Student: How does a binder grip a helical surface where greasy side chains lie among charged ones? The target is a WXG100 family type VII secretion target from Ruminococcus: MSEHTIRAQTEHPEEAILAFSKELGEYVDTMSRLFLQLKQEHANMHDFWRGEQYDRFSAFLDATVADAVKQLKLLHAMEGDLARKAKLLREAQRQ

The starting nanobody is: EVQLVESGGGLVQAGGSLRLSCVASGIFSFLFRVAWYRQPPGNERDWVATIKSGEIDYADSVKGRFTVSRDNAKNTLYLQMNSLEPEDTATYYCWDRVLKIWGQGTLVTVSS

Co-folded model of the target and the binder:
């Protein structure tokens, strides 16, 4: 089953590219939700955790989230580019 | 906090036009995968249009009359509604499929 799936994707590269684009989109969506959840949980901790170590962790988390935002935007652009290329290849192969 | 806010609804005569806005705010509110839905009075929520990865799909009932567009600088999705009919009367919602959140809705009433 797994070997058959791999061979099918290799023989039809546009299908493999489209499948990867879909998985990349799922990654982007999942990571967006997880980072949002992490930010919310960290903000909630301020009720119980205060002081310099909390502030330093907050600064680290803010920088991490800012980098994640940039990377997720780039991955989304790649998702779109791959999907468009796969569709063009598919249409060229059909006729 | 993450929010979607629709606006631009109102009362319009049949044959008229309206432009709805969906403004996203909050971290990770990118509007990557967003849809417009509408809920006619007393009915279930119906799909209107979807935008994802630059590709836009429309329900058959609105094709040619409704157009989705996006302003990335303003983080805003638009629904331009032309040739409005009384059947288009509904509360219109935007839905962010990534974050799984709805806006509050904006009411469109089309009178004959």
């Amino acid at each position: 089953m797994s070997e058959h799936t791999i061979r099918a994707q290799t023989e039809h590269p546009e299908e493999a590219i489209l499948a990867f684009s879909k998985e990349l989109g799922e990654y982007v969506d999942t990571m967006s939700r997880l980072f949002l959840q992490l930010k919310q949980e960290h903000a909630n901790m301020h009720d119980f955790w205060r002081g310099e170590q909390y502030d330093r962790f907050s600064a680290f988390l803010d920088a991490t989230v800012a980098d994640a935002v940039k990377q997720l935007k780039l991955l989304h652009a790649m998702e779109g580019d791959l999907a468009r290329k796969a569709k063009l290849l598919r249409e060229a192969q059909r006729q | 906090e993450v929010q979607l806010v629709e606006s631009g609804g109102g009362l319009v005569q049949a044959g008229g036009s309206l432009r709805l806005s969906c403004v996203a705010s909050g971290i990770f509110s990118f509007l990557f995968r967003v849809a417009w839905y509408r809920q006619p009075p007393g009915n279930e929520r119906d799909w209107v249009a979807t935008i994802k990865s630059g590709e836009i799909d429309y329900a058959d009932s609105v094709k040619g009359r409704f157009t989705v567009s996006r302003d990335n600088a303003k983080n805003t999705l638009y629904l331009q509604m032309n040739s409005l009919e009384p059947e288009d009367t509904a509360t219109y919602y935007c839905w962010d499929r990534v974050l799984k959140i709805w806006g509050q809705g904006t009411l469109v009433t089309v009178s004959s």

Tutor: The structures and binding effects here are computed, not measured. Numbering is sequential along each chain, without an antibody scheme. The binder's CDR1 loop lays Ile27, Phe28, Phe30 and Phe32 across the helices, while its Arg33 meets target Asp29 and Glu79. CDR3 lies beside the target's own Arg33.

Student: Does Phe32Ser in CDR1 leave the nanobody binding better or worse?

Tutor: Far worse, by prediction. Binder Phe32 rests against target Val28, Lys73 and His76; with serine, no reliable binding arrangement emerges. The small hydroxyl side chain probably cannot cover that patch. The starting design remains our reference, the best so far.

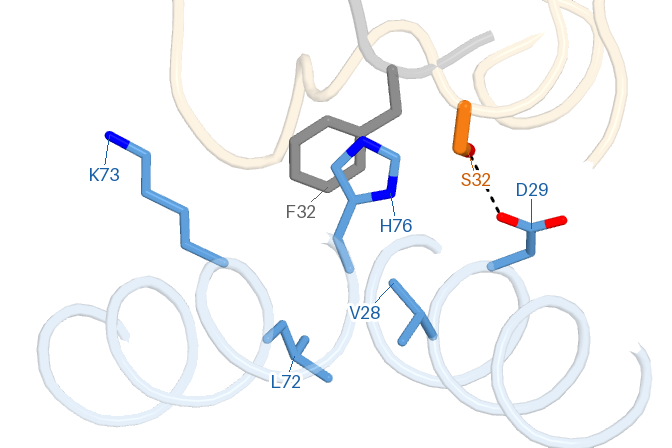
Phe32Ser, with the old side chain gray, the new one orange, and target residues including Val28, Lys73 and His76 blue. Only one of the repeated predictions is pictured each time, with dashes for its possible hydrogen bonds; a bond that most other predictions lack is treated as absent in the text.

Student: Would Phe28Leu with Arg33His be worth keeping?

Tutor: No, predicted binding collapses, leaving no dependable placement. Binder Phe28 normally nestles among target Ser32, Phe35, Leu36, Val65, Val69 and Leu72. Histidine, short and mostly neutral, is unlikely to replace binder Arg33's salt bridges, but this trial cannot separate the substitutions.

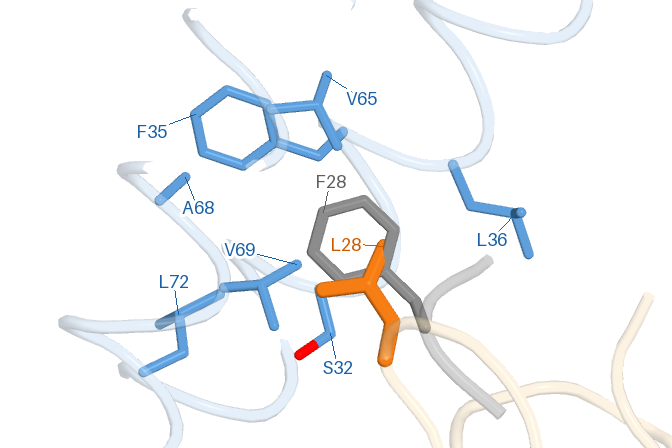
Phe28Leu near target Phe35, Leu36, Val65 and Val69.

Student: How do Phe28Ile, Glu55Trp and Lys100Gln change affinity?

Tutor: They probably lower it. Ile28 reaches target Lys39 but loses Ser32, Val69 and Leu72. Trp55 in CDR2 gives up a salt bridge to target Lys87. Gln100 in CDR3 removes a positive charge near target Arg33, but any relief appears outweighed.

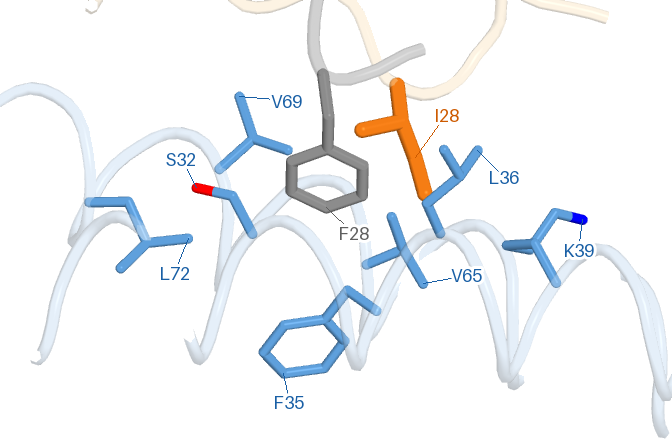
Phe28Ile near target Phe35, Leu36, Lys39 and Val65.

Student: Tell me whether Arg97Tyr in CDR3 leaves the nanobody binding the target better or worse than the reference.

Tutor: Better, in the prediction. Both side chains only graze target Arg33, so contacts do not explain the gain. Removing a positive charge near that arginine may ease repulsion. Tyr97 joins the reference.

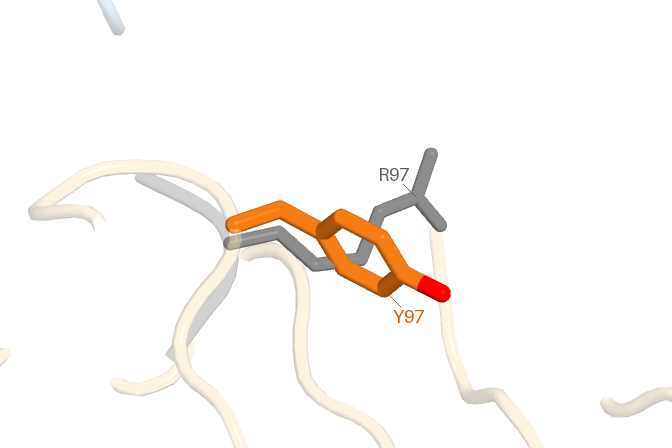
Arg97Tyr, with no target residue close enough to draw.

Student: Is Phe28Leu alone worth adopting?

Tutor: Not especially; computed binding barely changes, so the reference stays. Leu28 keeps target Phe35, Leu36 and Val69, apparently enough hydrophobic contact without a ring, although binder Glu55 loses its salt bridge. This points toward Arg33His as the main problem in the earlier pair.

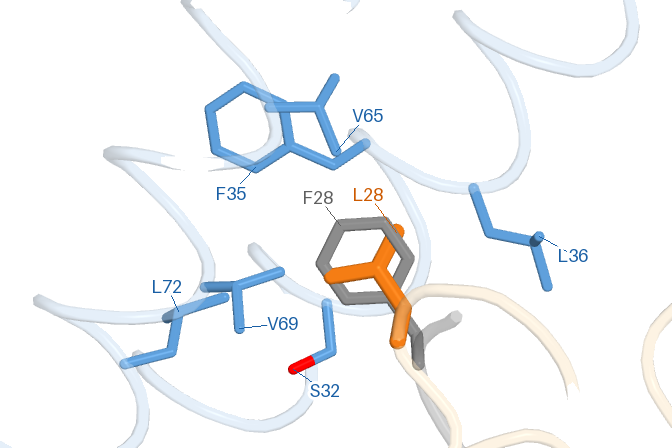
Phe28Leu beside target Phe35, Leu36 and Val69.

Student: What does Arg33Val do to affinity?

Tutor: It is predicted to lower it greatly. Binder Arg33 pairs with target Asp29 and Glu79 and hydrogen-bonds to the backbone of target Gly25. Valine offers neither charge nor side-chain hydrogen bonds, which plausibly explains why no convincing complex forms.

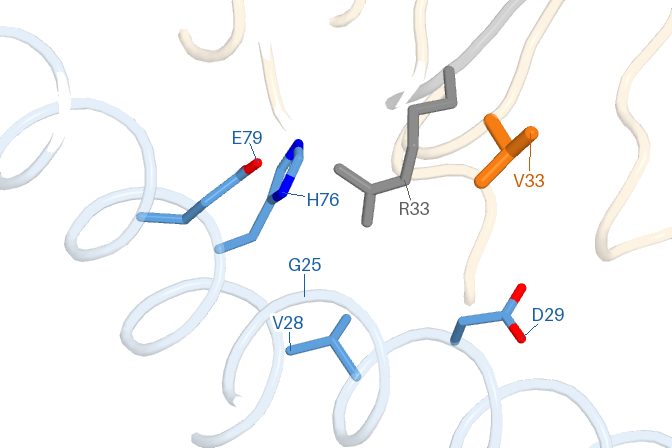
Arg33Val near target Gly25, Asp29 and Glu79.

Student: With Phe32Tyr and Ser53Asp, does the nanobody bind better or worse than the reference?

Tutor: Worse, as modelled. Tyr32 keeps target His76 but loses Val28 and Lys73. In CDR2, Ser53's hydrogen bond to target Glu79 gives way to two neighboring negative charges. Either change could contribute.

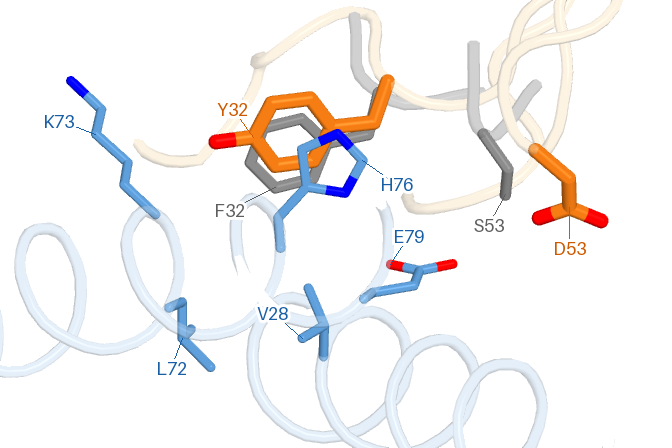
Phe32Tyr and Ser53Asp near target Val28, Lys73, His76 and Glu79.

Student: Would Arg33Lys and Lys100Leu be worth carrying forward?

Tutor: No, predicted binding falls sharply, and the binder's placement becomes uncertain. Binder Lys100 only brushes target Arg33, whereas binder Arg33 holds two carboxylates and a backbone group. Lysine keeps the charge but may miss arginine's broad, hydrogen-bonding tip; Leu100 could also share the blame.

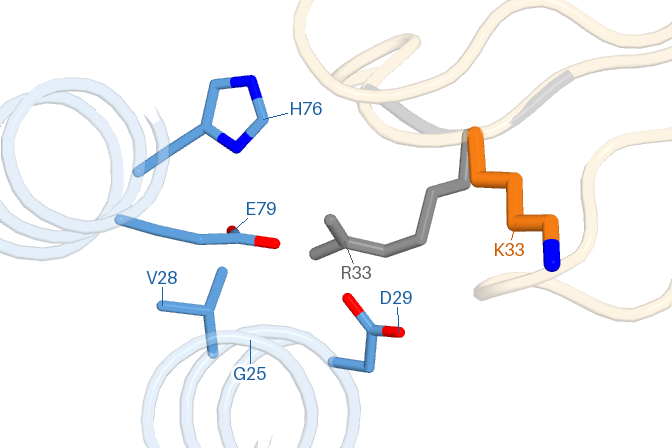
Arg33Lys, laid onto the earlier design's pose, near target Gly25, Asp29 and Glu79.

Student: How does Arg33Lys affect affinity alongside Leu99Gln?

Tutor: Expected affinity drops steeply, again without a trustworthy complex. Leu99 in CDR3 makes only light contact with target Arg33 and Leu36. Lysine is common to both losses, which suggests that charge alone is insufficient, though neither trial isolates it.

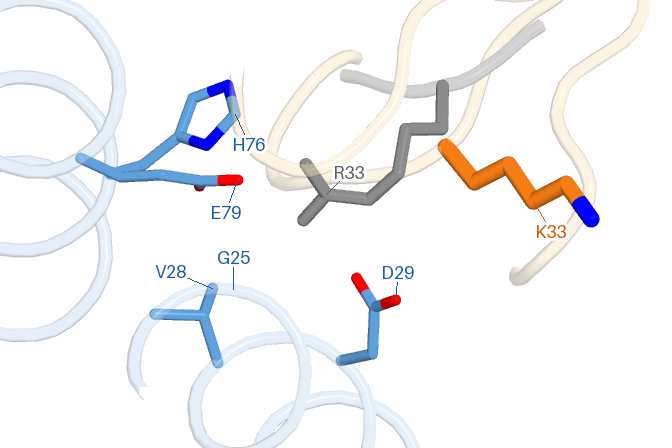
Arg33Lys beside target Gly25, Asp29 and Glu79.

Student: Do Ile27Leu, Ser53Tyr and Val98Asn leave the nanobody holding the target better or worse?

Tutor: Far worse, the predictions say. Leu27 keeps target Val65 but trades Val69 for Lys39. Tyr53 leans on target Lys22 instead of hydrogen-bonding to Glu79. Asn98 in CDR3 preserves valine's contacts with target Asp29 and Arg33, so the visible losses lie at the other two positions.

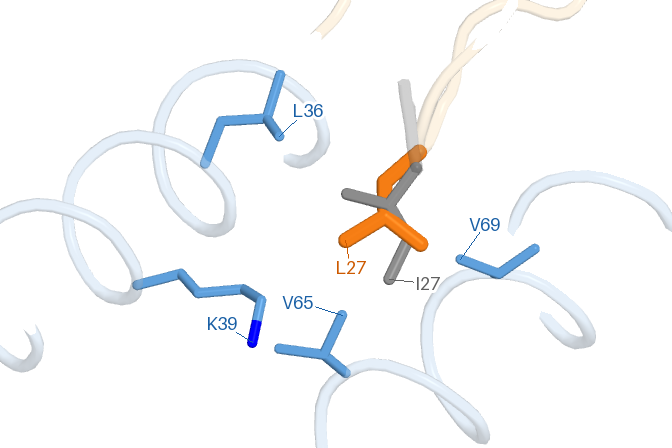
Ile27Leu near target Lys39, Val65 and Val69.

Student: If Phe28Trp, Ser53Leu and Leu99Tyr were adopted, would they be worth keeping?

Tutor: No, expected binding declines severely, with no credible arrangement. Tryptophan may crowd Phe28's hydrophobic patch, Leu53 has no hydroxyl for target Glu79, and Tyr99 adds bulk near target Leu36. Their separate costs are unknown.

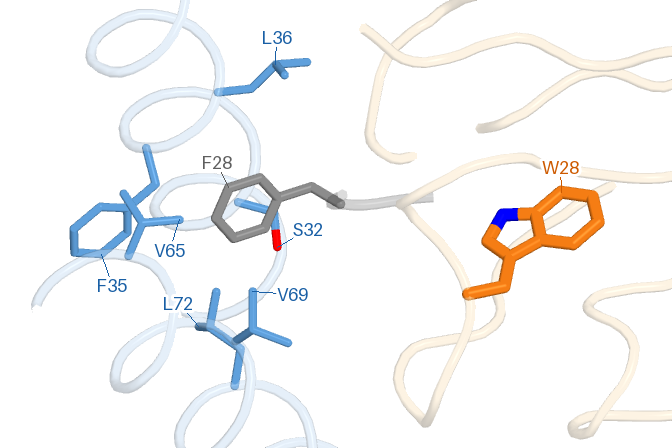
Phe28Trp, laid onto the earlier design's pose, near target Phe35, Leu36 and Val69.

Student: How do Phe28Trp and Leu99Ala change affinity?

Tutor: They are predicted to reduce it greatly, and the new contacts cannot be read reliably. Tryptophan fares badly whether binder position 99 grows or shrinks, suggesting it is too bulky between target Phe35, Leu36 and Val69. Still, both trials also remove binder Leu99.

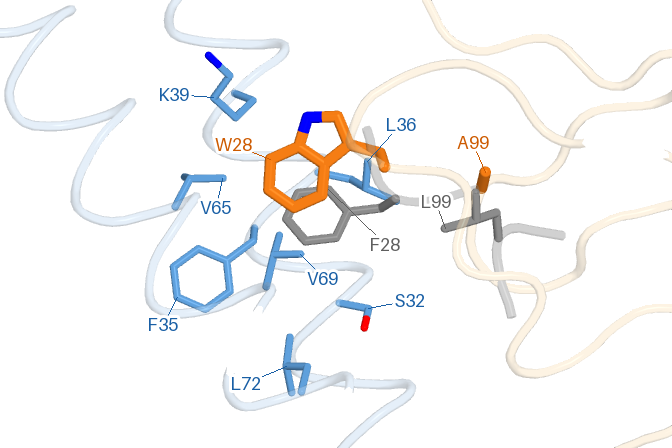
Phe28Trp and Leu99Ala near target Phe35, Leu36 and Val69.

Student: Tell me whether a design with Val98Thr and Lys100Arg binds better or worse than the reference.

Tutor: Better, by prediction. Threonine resembles valine in shape and keeps its contact with target Asp29 and the backbone hydrogen bond with target Arg33, while adding a hydrogen bond to Asp29. Arg100 lies against target Arg33 despite their like charges, as flat arginine tips can. Either may help, and both enter the reference.

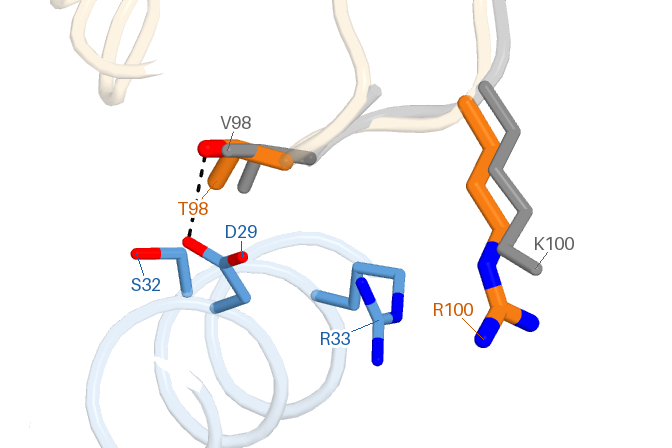
Val98Thr and Lys100Arg near target Asp29, Ser32 and Arg33.

Student: Are Phe32Leu, Tyr97Glu and Thr98Asn worth adopting?

Tutor: No, computed binding is far weaker, with no settled placement. Leu32 removes the ring against target Val28, Lys73 and His76, Asn98 may disturb the hydrogen bond to target Asp29, and Glu97 adds a negative charge at the interface's edge. No single cause is isolated.

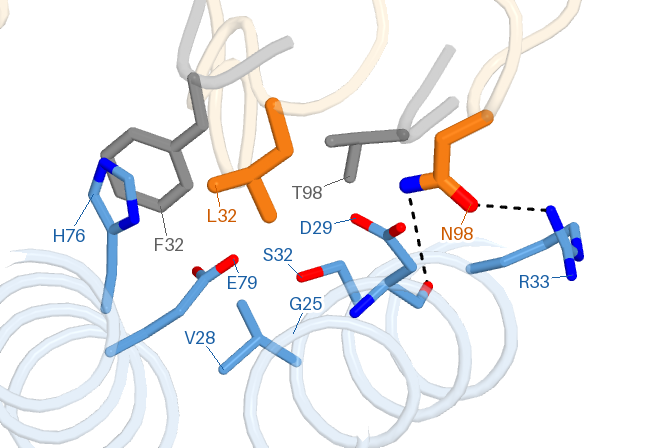
Phe32Leu and Thr98Asn near target Val28, Asp29 and His76.

Student: What happens to affinity with Phe28Val, Phe32His and Ser53Gly?

Tutor: It is expected to fall a long way. Binder Val28 loses target Phe35, Val65 and Leu72, and Gly53 loses the hydrogen bond to target Glu79. His32 gains hydrogen bonds to target Asp29 and Glu79, but binder Arg33 loses its bond to target Gly25. The new polar contacts apparently cannot compensate.

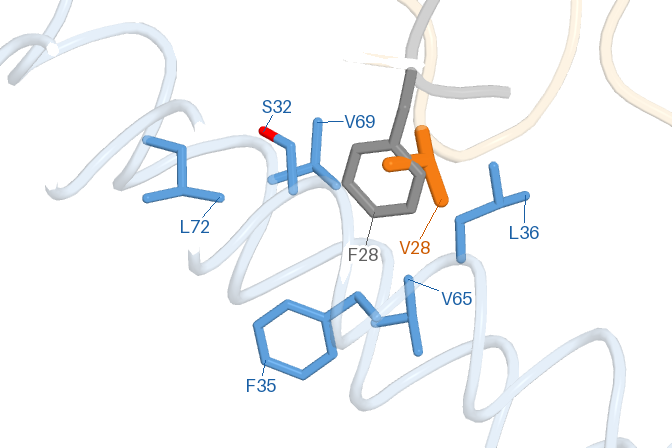
Phe28Val near target Ser32, Leu36 and Val69.

Student: Do Phe28Leu, Phe30Leu and Ser53His leave the nanobody gripping the target better or worse than the reference?

Tutor: Better, as modelled, and all three enter the reference. Leu28 touches target Phe35, Leu36 and Val65, while Leu30 retains phenylalanine's contacts with target Val69 and Lys73. His53 keeps the hydrogen bond to target Glu79 and also settles against it, His76 and Gly80. Elsewhere, binder Ile27 gains target Ala66, Phe32 gains target Leu72, and Tyr97 gains a backbone hydrogen bond with target Arg33. Histidine is a plausible contributor, but the credit belongs to the combination.

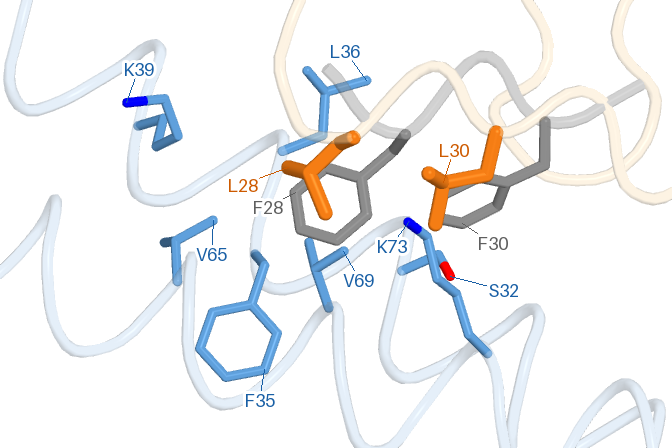
Phe28Leu and Phe30Leu near target Phe35, Leu36, Val69 and Lys73.

Student: Would Gly54Glu in CDR2 be worth keeping?

Tutor: Not especially; predicted binding is about equal. Glycine has no steady partner, glutamate merely skims target Arg84, and binder His53 loses its hydrogen bond to target Glu79. The reference keeps glycine.

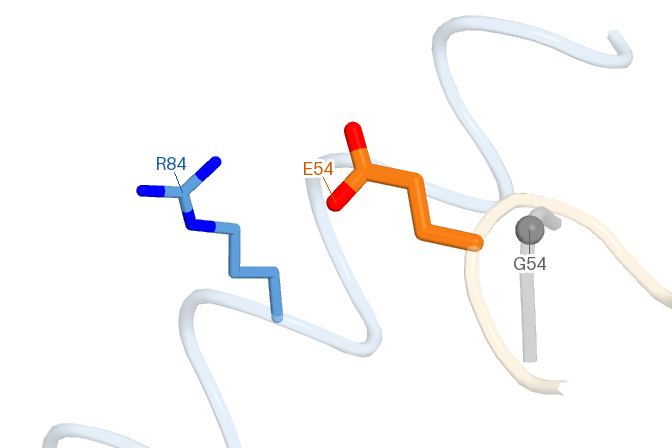
Gly54Glu near target Arg84.

Student: How do Ser29Ala and Asp57Lys change affinity?

Tutor: They are predicted to leave it about unchanged. These binder positions, in CDR1 and CDR2, make no lasting target contact before or after, which may be why even a charge reversal matters little. Neither is kept.

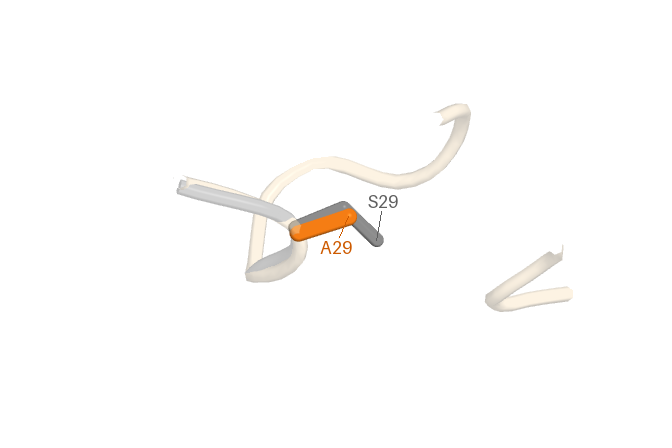
Ser29Ala, with no target residue close enough to draw.

Student: Which design is best overall?

Tutor: The one carrying Phe28Leu, Phe30Leu, Ser53His, Arg97Tyr, Val98Thr and Lys100Arg. It is predicted to bind far better than the start, with a confidently modelled interface: EVQLVESGGGLVQAGGSLRLSCVASGILSLLFRVAWYRQPPGNERDWVATIKHGEIDYADSVKGRFTVSRDNAKNTLYLQMNSLEPEDTATYYCWDYTLRIWGQGTLVTVSS

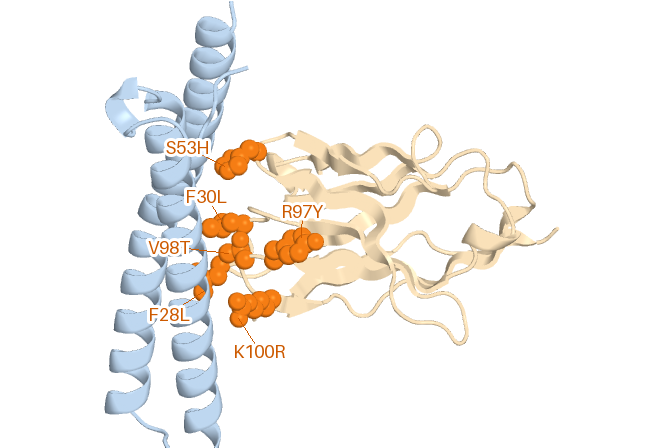
The final complex, with the target pale blue, the binder pale orange, and side chains differing from the start as orange spheres.

Student: What does this target want from a binder?

Tutor: The predictions favor two CDR1 anchors: Phe32 against target Val28, Leu72, Lys73 and His76, and Arg33 bridging target Asp29 and Glu79. Beside them, they favor hydrophobic side chains at binder positions 27, 28 and 30, where isoleucine, leucine and leucine suffice.

Around that core, they favor tyrosine over arginine at binder position 97 and, within their combinations, His53 against target Glu79, Thr98 hydrogen-bonding to target Asp29, and Arg100 alongside target Arg33.

They argue against replacing either anchor. More tentatively, since the evidence comes from combined substitutions, they discourage tryptophan or beta-branched residues at binder position 28, and side chains at 53 that repel target Glu79 or give up the hydrogen bond to it.